Mutating a minibinder against a putative pre-16S rRNA nuclease

The target is a putative pre-16S rRNA nuclease from Planctomycetia.

Target sequence: MSEPQQTLPSIGRLAGLDYGSARIGIAICDPSQTWISPLETYSRRNAKLDGEFFGRLVEEEALVGFVVGLPIHCDGKESQKSAEARSFGTWLTDLTGLPVVLFDERFTTSEARQLLAQHAGSGKKKRKKLDGLAAHLILSHFLDSSRQQLSQNDALDR

Starting binder sequence: QDYEFEFIFDKGKLYILVFDKDGNLVWAFTKRLTKEDLRRYRLDGKDAAKRFREEILSELRRLGRDELYRAFKEAFSQ

Structure prediction before any mutation:
Amino acid sequence: MSEPQQTLPSIGRLAGLDYGSARIGIAICDPSQTWISPLETYSRRNAKLDGEFFGRLVEEEALVGFVVGLPIHCDGKESQKSAEARSFGTWLTDLTGLPVVLFDERFTTSEARQLLAQHAGSGKKKRKKLDGLAAHLILSHFLDSSRQQLSQNDALDR
Amino acid sequence: QDYEFEFIFDKGKLYILVFDKDGNLVWAFTKRLTKEDLRRYRLDGKDAAKRFREEILSELRRLGRDELYRAFKEAFSQ
């Protein structure tokens, strides 16, 4: 490999996760990784119940990997939340046996949020309808960056 | 129930936004446009509903969104 990159299968269903200490936003894609949608927000309980939830999610959706958002400060410094997200990613790999990529959120622009806000003009309520939307953007941006990188590097696979 | 579907093309992606009758965003769906999609030139909103109709219906069914499936099918019954 020309660069040590975290990689996920290019075919198969992935889940995108918006990590939080109390809640985890979840989005999912189809097996061809071209359709992405919000799925739900999971309210964390304890390690046993959380493990049962994510184990069941893997089996029911036939997941092949996860993308976990990494909330790094704009200046590039690690935060307590980013350290927690890394620990969660490790726990998730140990639990599921699936690859997990930690994806830098600093450049997940508000592009889609701005478009959604423009079209959701009524009802100032976005909190509930945005459940899973951050995870949806994380997964979408990961797929954009990873597919472009893979396409450019296919001939240099060494 | 009555839903409003909005289609937005932006930077190689198609956003499908679903609003209820009160204007609340109740669901969003994104397609990463493929090379084949891009070869078919530019897509407009109503054209998107026609060109991707079966894919959209298939995804809604697969995701268990039966109410949205029926609403989309009724709204774009062509």

All structures here are predicted, and the binding outcomes are computed from them rather than measured.

Round 1 makes the mutation D10H in the starting binder, which serves as the template, the best design so far. Asp10, on the binder's first strand, rests against the target's Leu115 and near the like charge of its Glu111. Carrying D10H, the binder is predicted to be essentially unchanged in binding, and the template stays. His10 keeps the leucine contact and removes the charge clash, which suggests that the repulsion costs little.

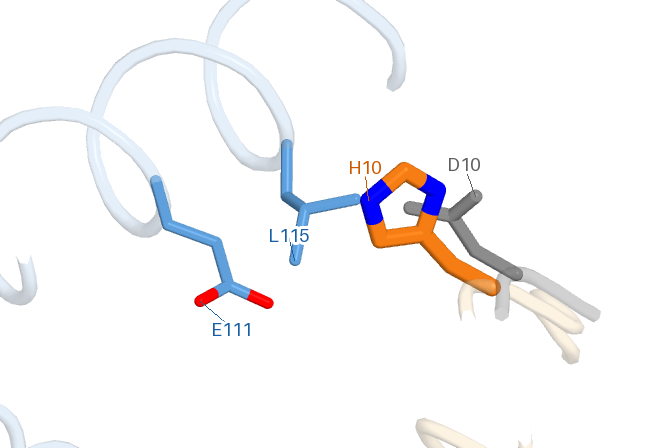
D10H beside target Glu111 and Leu115, with the old side chain in gray, the new one in orange and the target's residues in blue. In every panel, a dashed line is a polar contact in that particular model; the text goes by what most predictions agree on, which may be fewer bonds.

Round 2 tries Y15L/T30V. Tyr15, on the second strand, touches target Ala112. Thr30, on the third, pairs its backbone with target Ile36 and hydrogen-bonds to target His136. The binder with Y15L/T30V should bind far less avidly than the template, and it is dropped. It cannot be placed reliably on the target, so its contacts are unknown. Valine resembles threonine but lacks the hydroxyl, a plausible cause, although losing the tyrosine ring could also matter.

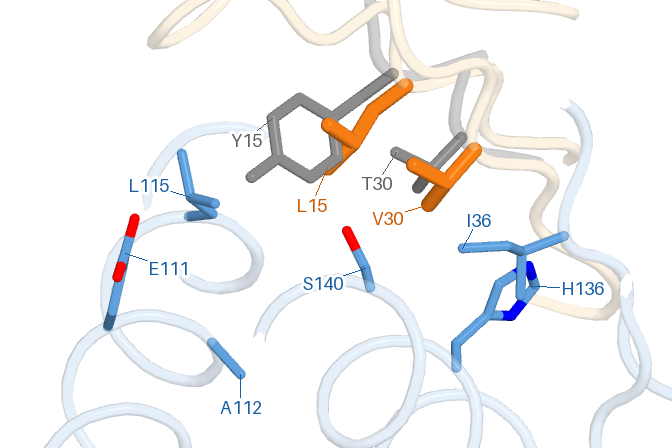
Y15L/T30V with target Ile36, Ala112, His136 and their neighbors.

Round 3 introduces F29I/T30S on the third strand. Phe29 lies against target Trp35 and Ser37, while Thr30 bonds to target Ile36 and His136. Here the prediction is that the variant binds better, and it becomes the template. Ile29 and Ser30 keep the same partners, and binder Ala28 gains contact with target Pro38, though binder Arg32 loses a hydrogen bond to the backbone of target Leu143. Smaller side chains may let the strand settle closer while retaining a hydroxyl, but neither mutation can be credited alone.

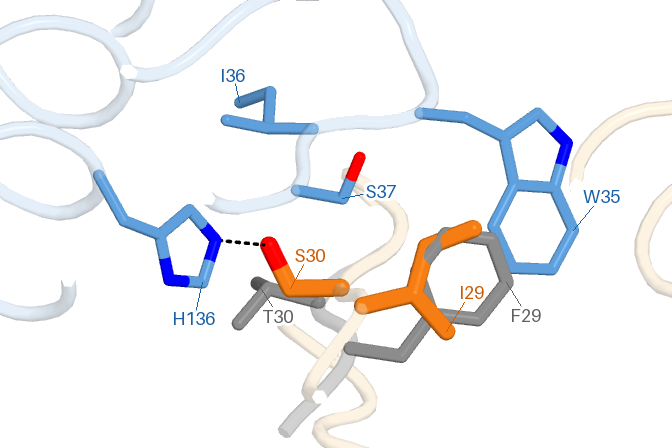
F29I/T30S with target Trp35, Ile36, Ser37 and His136.

Round 4 places K13H/F19Q on the second strand. In the new template, Lys13 forms a salt bridge with target Asp144, and Phe19 has no consistent partner. With these mutations, predicted binding is about level with the template, which is kept. His13 hydrogen-bonds to target Ser140 and Asp144, and Gln19 just grazes target His119. The new hydrogen bonds may make up for the salt bridge.

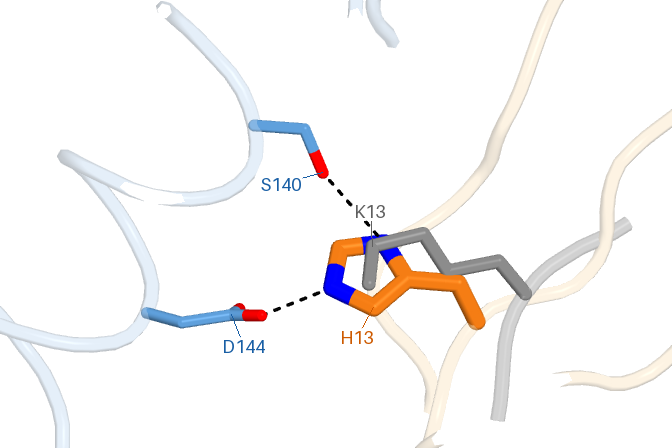
K13H with target Ser140 and Asp144.

Round 5 moves to the second helix with F52L/E59H. Phe52 touches target Trp35, and Glu59 forms a salt bridge with target Arg13. This binder should hold the target less avidly than the template, so neither change is kept. Leu52 and His59 both contact the tryptophan, but the salt bridge disappears, as does the contact between binder Ala28 and target Pro38. The lost charge pair is a likely contributor, though leucine may also cover the tryptophan less well.

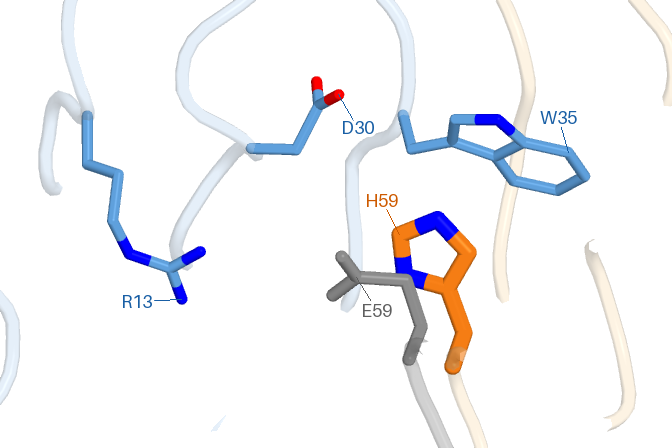
E59H with target Arg13, Asp30 and Trp35.

Round 6 tests E6S/R32V. Glu6, on the first strand, hydrogen-bonds to target His119. Arg32, on the third, forms a salt bridge with the target's Asp144, bonds to the backbone of its Gln33 and Thr34, and lies against its Ile36, Leu143 and Arg147. The computed verdict is that the variant binds worse, and it is set aside. Ser6 finds no lasting contact, while Val32 retains only the backbone bond to target Thr34 and contact with target Arg147. Both replacements are probably too short to reach the other partners.

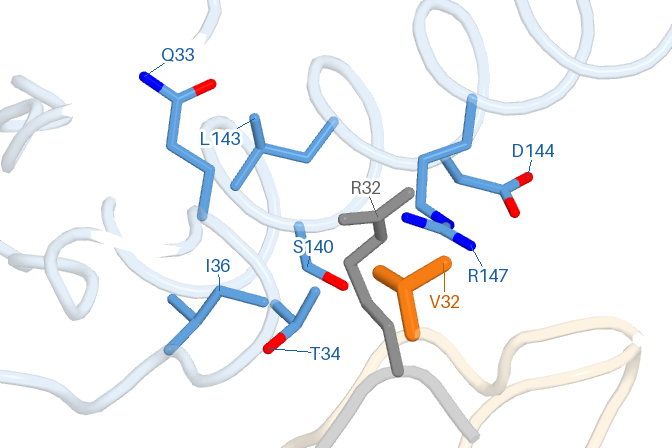
R32V among target Gln33, Thr34, Ile36, Leu143, Asp144 and Arg147.

Round 7 combines K31P/L63F. Lys31, on the third strand, leans on target Trp35, and Leu63, on the second helix, brushes target Ser37 and Leu39. Carrying both, the binder is predicted to be severely impaired relative to the template, which stands. No dependable bound arrangement emerges. Proline lacks a backbone NH and fits strands poorly, so it may distort the stretch that pairs with the target. The bulkier phenylalanine could add crowding.

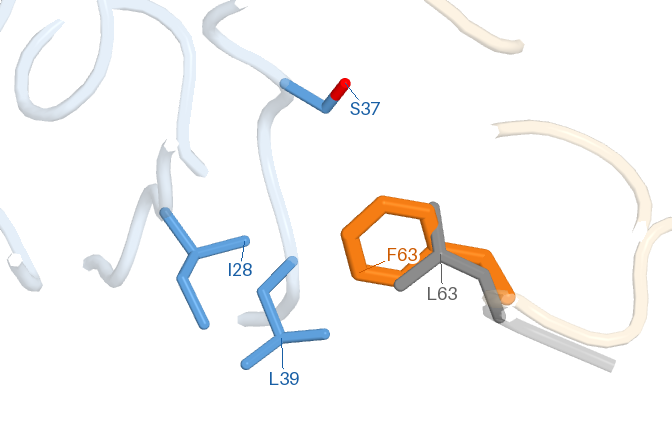
L63F with target Ile28, Ser37 and Leu39.

Round 8 makes F19L alone, at a second-strand position with no stable target contact in the template. The binder with F19L should bind about as avidly as the template, and the change is not adopted. Leu19 only skims target His119. Together with the glutamine in round 4, this suggests that the position contributes little to the interface.

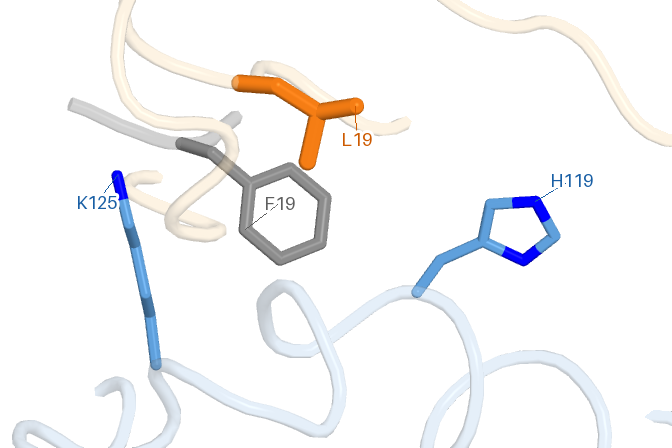
F19L with target His119 and Lys125.

Round 9 tries E6W/K13E, replacing the first-strand glutamate that bonds to target His119 and the second-strand lysine that pairs with target Asp144. This variant comes out as a worse binder in the prediction and is discarded. The binder shifts on the target, its Ile8 leaving target His119 and its Phe52 leaving target Trp35. Trp6 hardly reaches target Leu115. Glu13 finds a salt bridge with target Arg113 but sits near the negative charge of target Asp144. That repulsion may drive the shift, though the new tryptophan could share the blame.

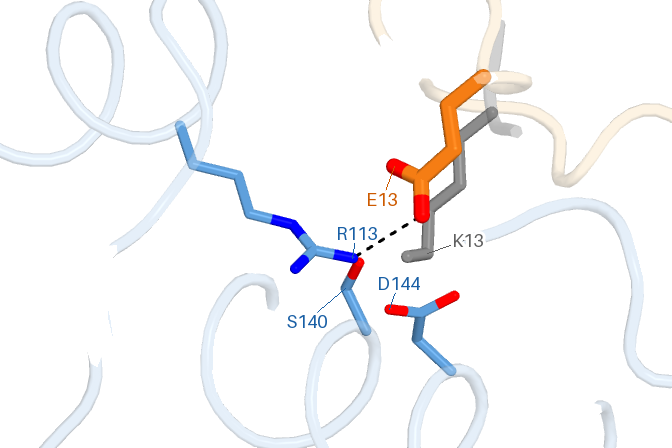
K13E with target Arg113, Ser140 and Asp144.

Round 10 introduces R32Y/L63N. Arg32 reaches from the third strand to several target residues, including a salt bridge to Asp144, while helical Leu63 lightly touches target Ser37 and Leu39. With this pair, modelled binding is impaired, and the template is retained. Tyr32 hydrogen-bonds to target Asp144 and the backbone of target Ser140, and Asn63 makes only glancing contacts. Binder Ala28 and Arg62 lose their packing against target Pro38 and Arg13, respectively. Neutral hydrogen bonds may not replace the salt bridge, or a polar residue may be unwelcome at position 63.

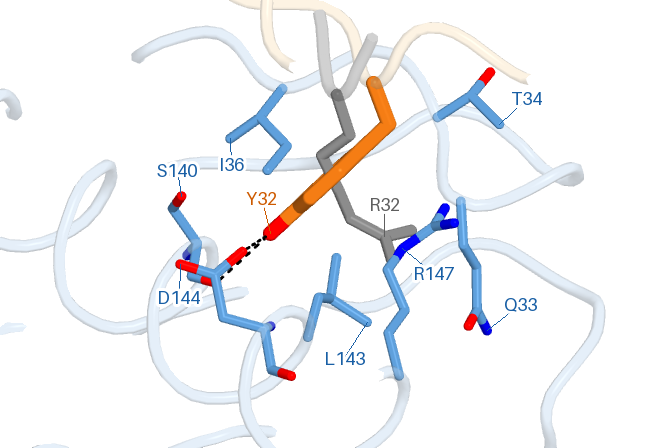
R32Y among target Thr34, Ser140, Leu143, Asp144 and Arg147.

Round 11 tests K31L/E55R. Lys31 on the third strand and Glu55 on the second helix both lie against target Trp35, and the glutamate also hydrogen-bonds to it. The binder with K31L/E55R should bind less avidly than the template and is not carried forward. Both new side chains still touch the tryptophan, and Arg55 gains a salt bridge with target Asp30. However, the hydrogen bond is gone, and binder Ala28 parts from target Pro38. The added charge pair apparently fails to offset a poorer fit around the tryptophan.

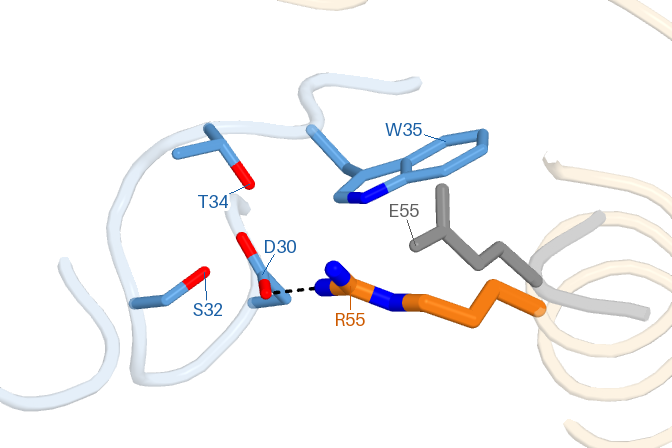
E55R with target Asp30, Ser32, Thr34 and Trp35.

Round 12 makes L25W/W27R. Leu25, in a binder loop, grazes target Leu116 and Lys129, and Trp27, on the third strand, rests on target Ser37. The forecast for this variant is weaker binding, so the template stays. Trp25 settles against target Leu116 and Leu130, but Arg27 only brushes target Pro38 and Leu130. Binder Ala28 loses target Pro38, although the second helix gains contacts with target Trp35 and Ser37. Removing the aromatic ring from the strand may cost more than adding one to the loop returns.

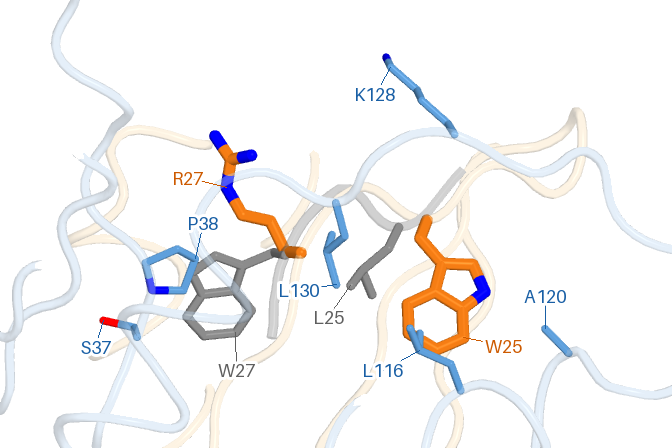
L25W/W27R with target Ser37, Pro38, Leu116, Leu130 and their neighbors.

Round 13 places I56V/R62K on the second helix. Ile56 touches target Trp35. Arg62 lies against target Arg13, despite their like charges, and forms a salt bridge with target Glu61. Carrying I56V/R62K, the binder is predicted to be greatly impaired, and the pair is rejected. Val56 still meets the tryptophan, but Lys62 holds no steady contact, and binder Ala28 again loses target Pro38. Lysine keeps the charge without arginine's flat guanidinium group, which may be what this site needs. The smaller valine may also contribute.

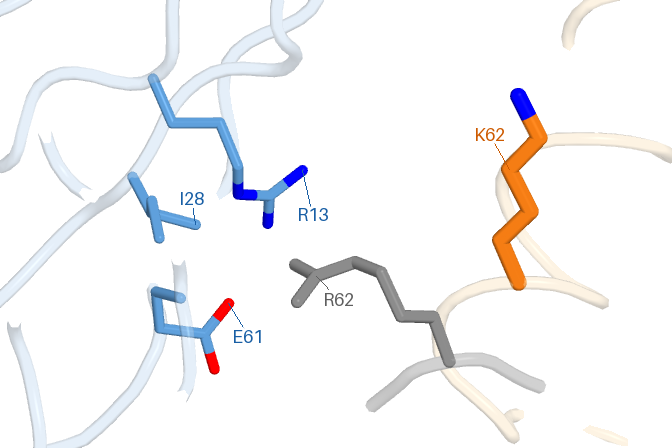
R62K with target Arg13, Ile28 and Glu61.

Round 14 tries I8V on the first strand, where Ile8 sits against target Leu115 and His119. The binder with I8V should bind about as avidly as the template, which keeps its isoleucine. Val8 retains only a light touch on the leucine, so close packing here seems to add little.

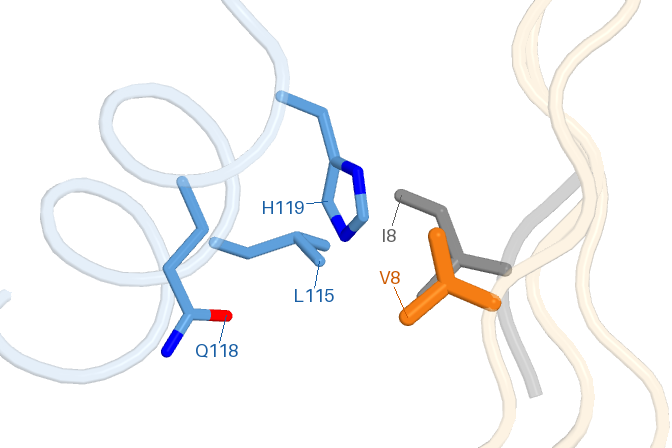
I8V with target Leu115, Gln118 and His119.

Round 15 makes S30A on the third strand. Ser30 pairs its backbone with target Ile36 and hydrogen-bonds to target His136. The upshot is that S30A is expected to bind worse, and serine stays. Ala30 still bonds to both partners, but only through its backbone. Because the mutation removes just the hydroxyl, it points to that group as useful beside the histidine.

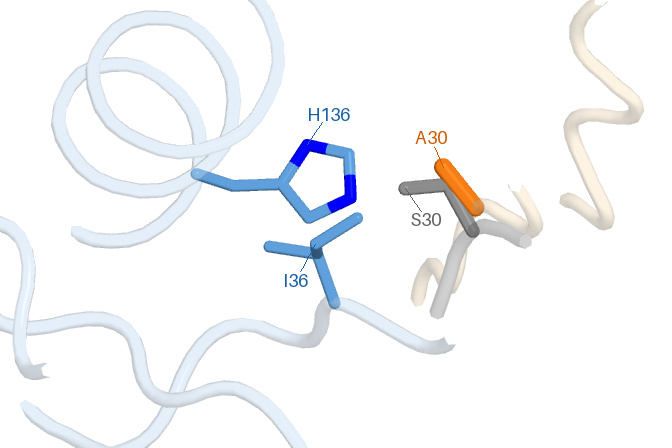
S30A with target Ile36 and His136.

Round 16 tests L63E on the second helix, where Leu63 makes faint contact with target Ser37 and Leu39. Carrying L63E, the binder is impaired in predicted binding, and the template is unchanged. Glu63 gains a hydrogen bond to target Ser37, while binder Arg32 loses contact with target Gln33 and Leu143. Drawing a polar group out of water beside a hydrophobic residue may cost more than the bond repays, which would also fit the asparagine in round 10.

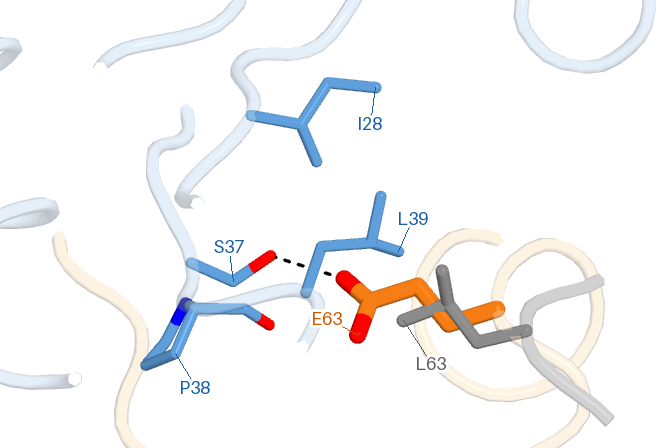
L63E with target Ile28, Ser37, Pro38 and Leu39.

Round 17 introduces K31R on the third strand, where Lys31 lies against target Trp35. The binder with K31R should bind more avidly than the template, and it takes over that role. Arg31 contacts target Thr34 as well as Trp35, and its broad guanidinium group may cover this loop better. Yet binder Arg32 loses its bonds to the backbone of target Gln33 and Thr34 and its contact with target Leu143, so the contacts explain the gain only in part.

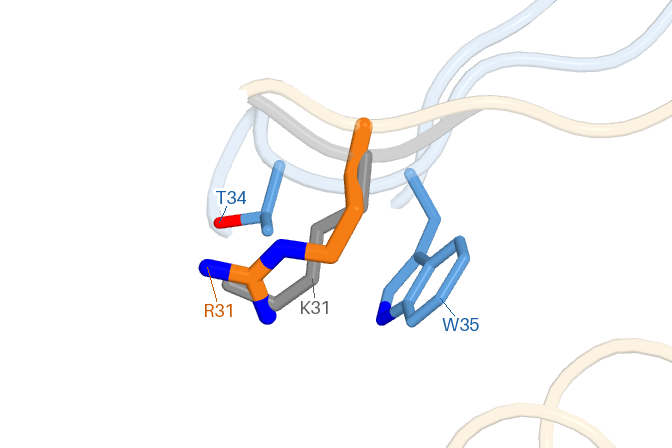
K31R with target Thr34 and Trp35.

The best design overall carries F29I/T30S/K31R. It is predicted to bind far better than the starting binder, and its interface is modelled with confidence.

Final binder sequence: QDYEFEFIFDKGKLYILVFDKDGNLVWAISRRLTKEDLRRYRLDGKDAAKRFREEILSELRRLGRDELYRAFKEAFSQ

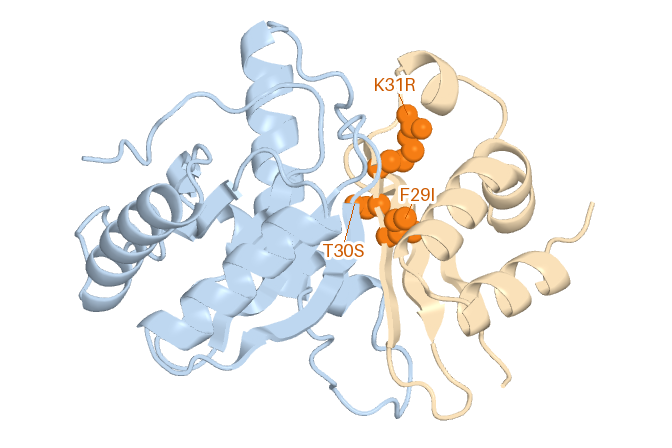
The final complex, with the target in pale blue, the binder in pale orange and the side chains that differ from the start as orange spheres.

Against this target, the predictions favor a binder whose third strand pairs with the backbone of target Ile36. On that strand they favor a small hydroxyl side chain at position 30 for target His136, accompanied by isoleucine at 29, and arginine at 31 to cover target Thr34 and Trp35. Binder Phe52, Glu55 and Ile56 complete the surroundings of that tryptophan with hydrophobic surface and a hydrogen bond. Binder Trp27 and Ala28 continue the interface over target Ser37 and Pro38, and many variants predicted to be weaker lose the proline contact.

Paired mutations suggest, less firmly, keeping binder Arg32 and a positive or hydrogen-bonding residue at 13 facing target Asp144, and binder Arg62 beside target Arg13. Binder positions 8, 10 and 19 tolerate the substitutions tried. The predictions argue directly against removing the hydroxyl at 30 or placing an acid at 63. With the caution due to paired changes, they also disfavor proline in the pairing strand, an acid at 13, and shorter side chains at 56 and 62, however conservative those swaps look.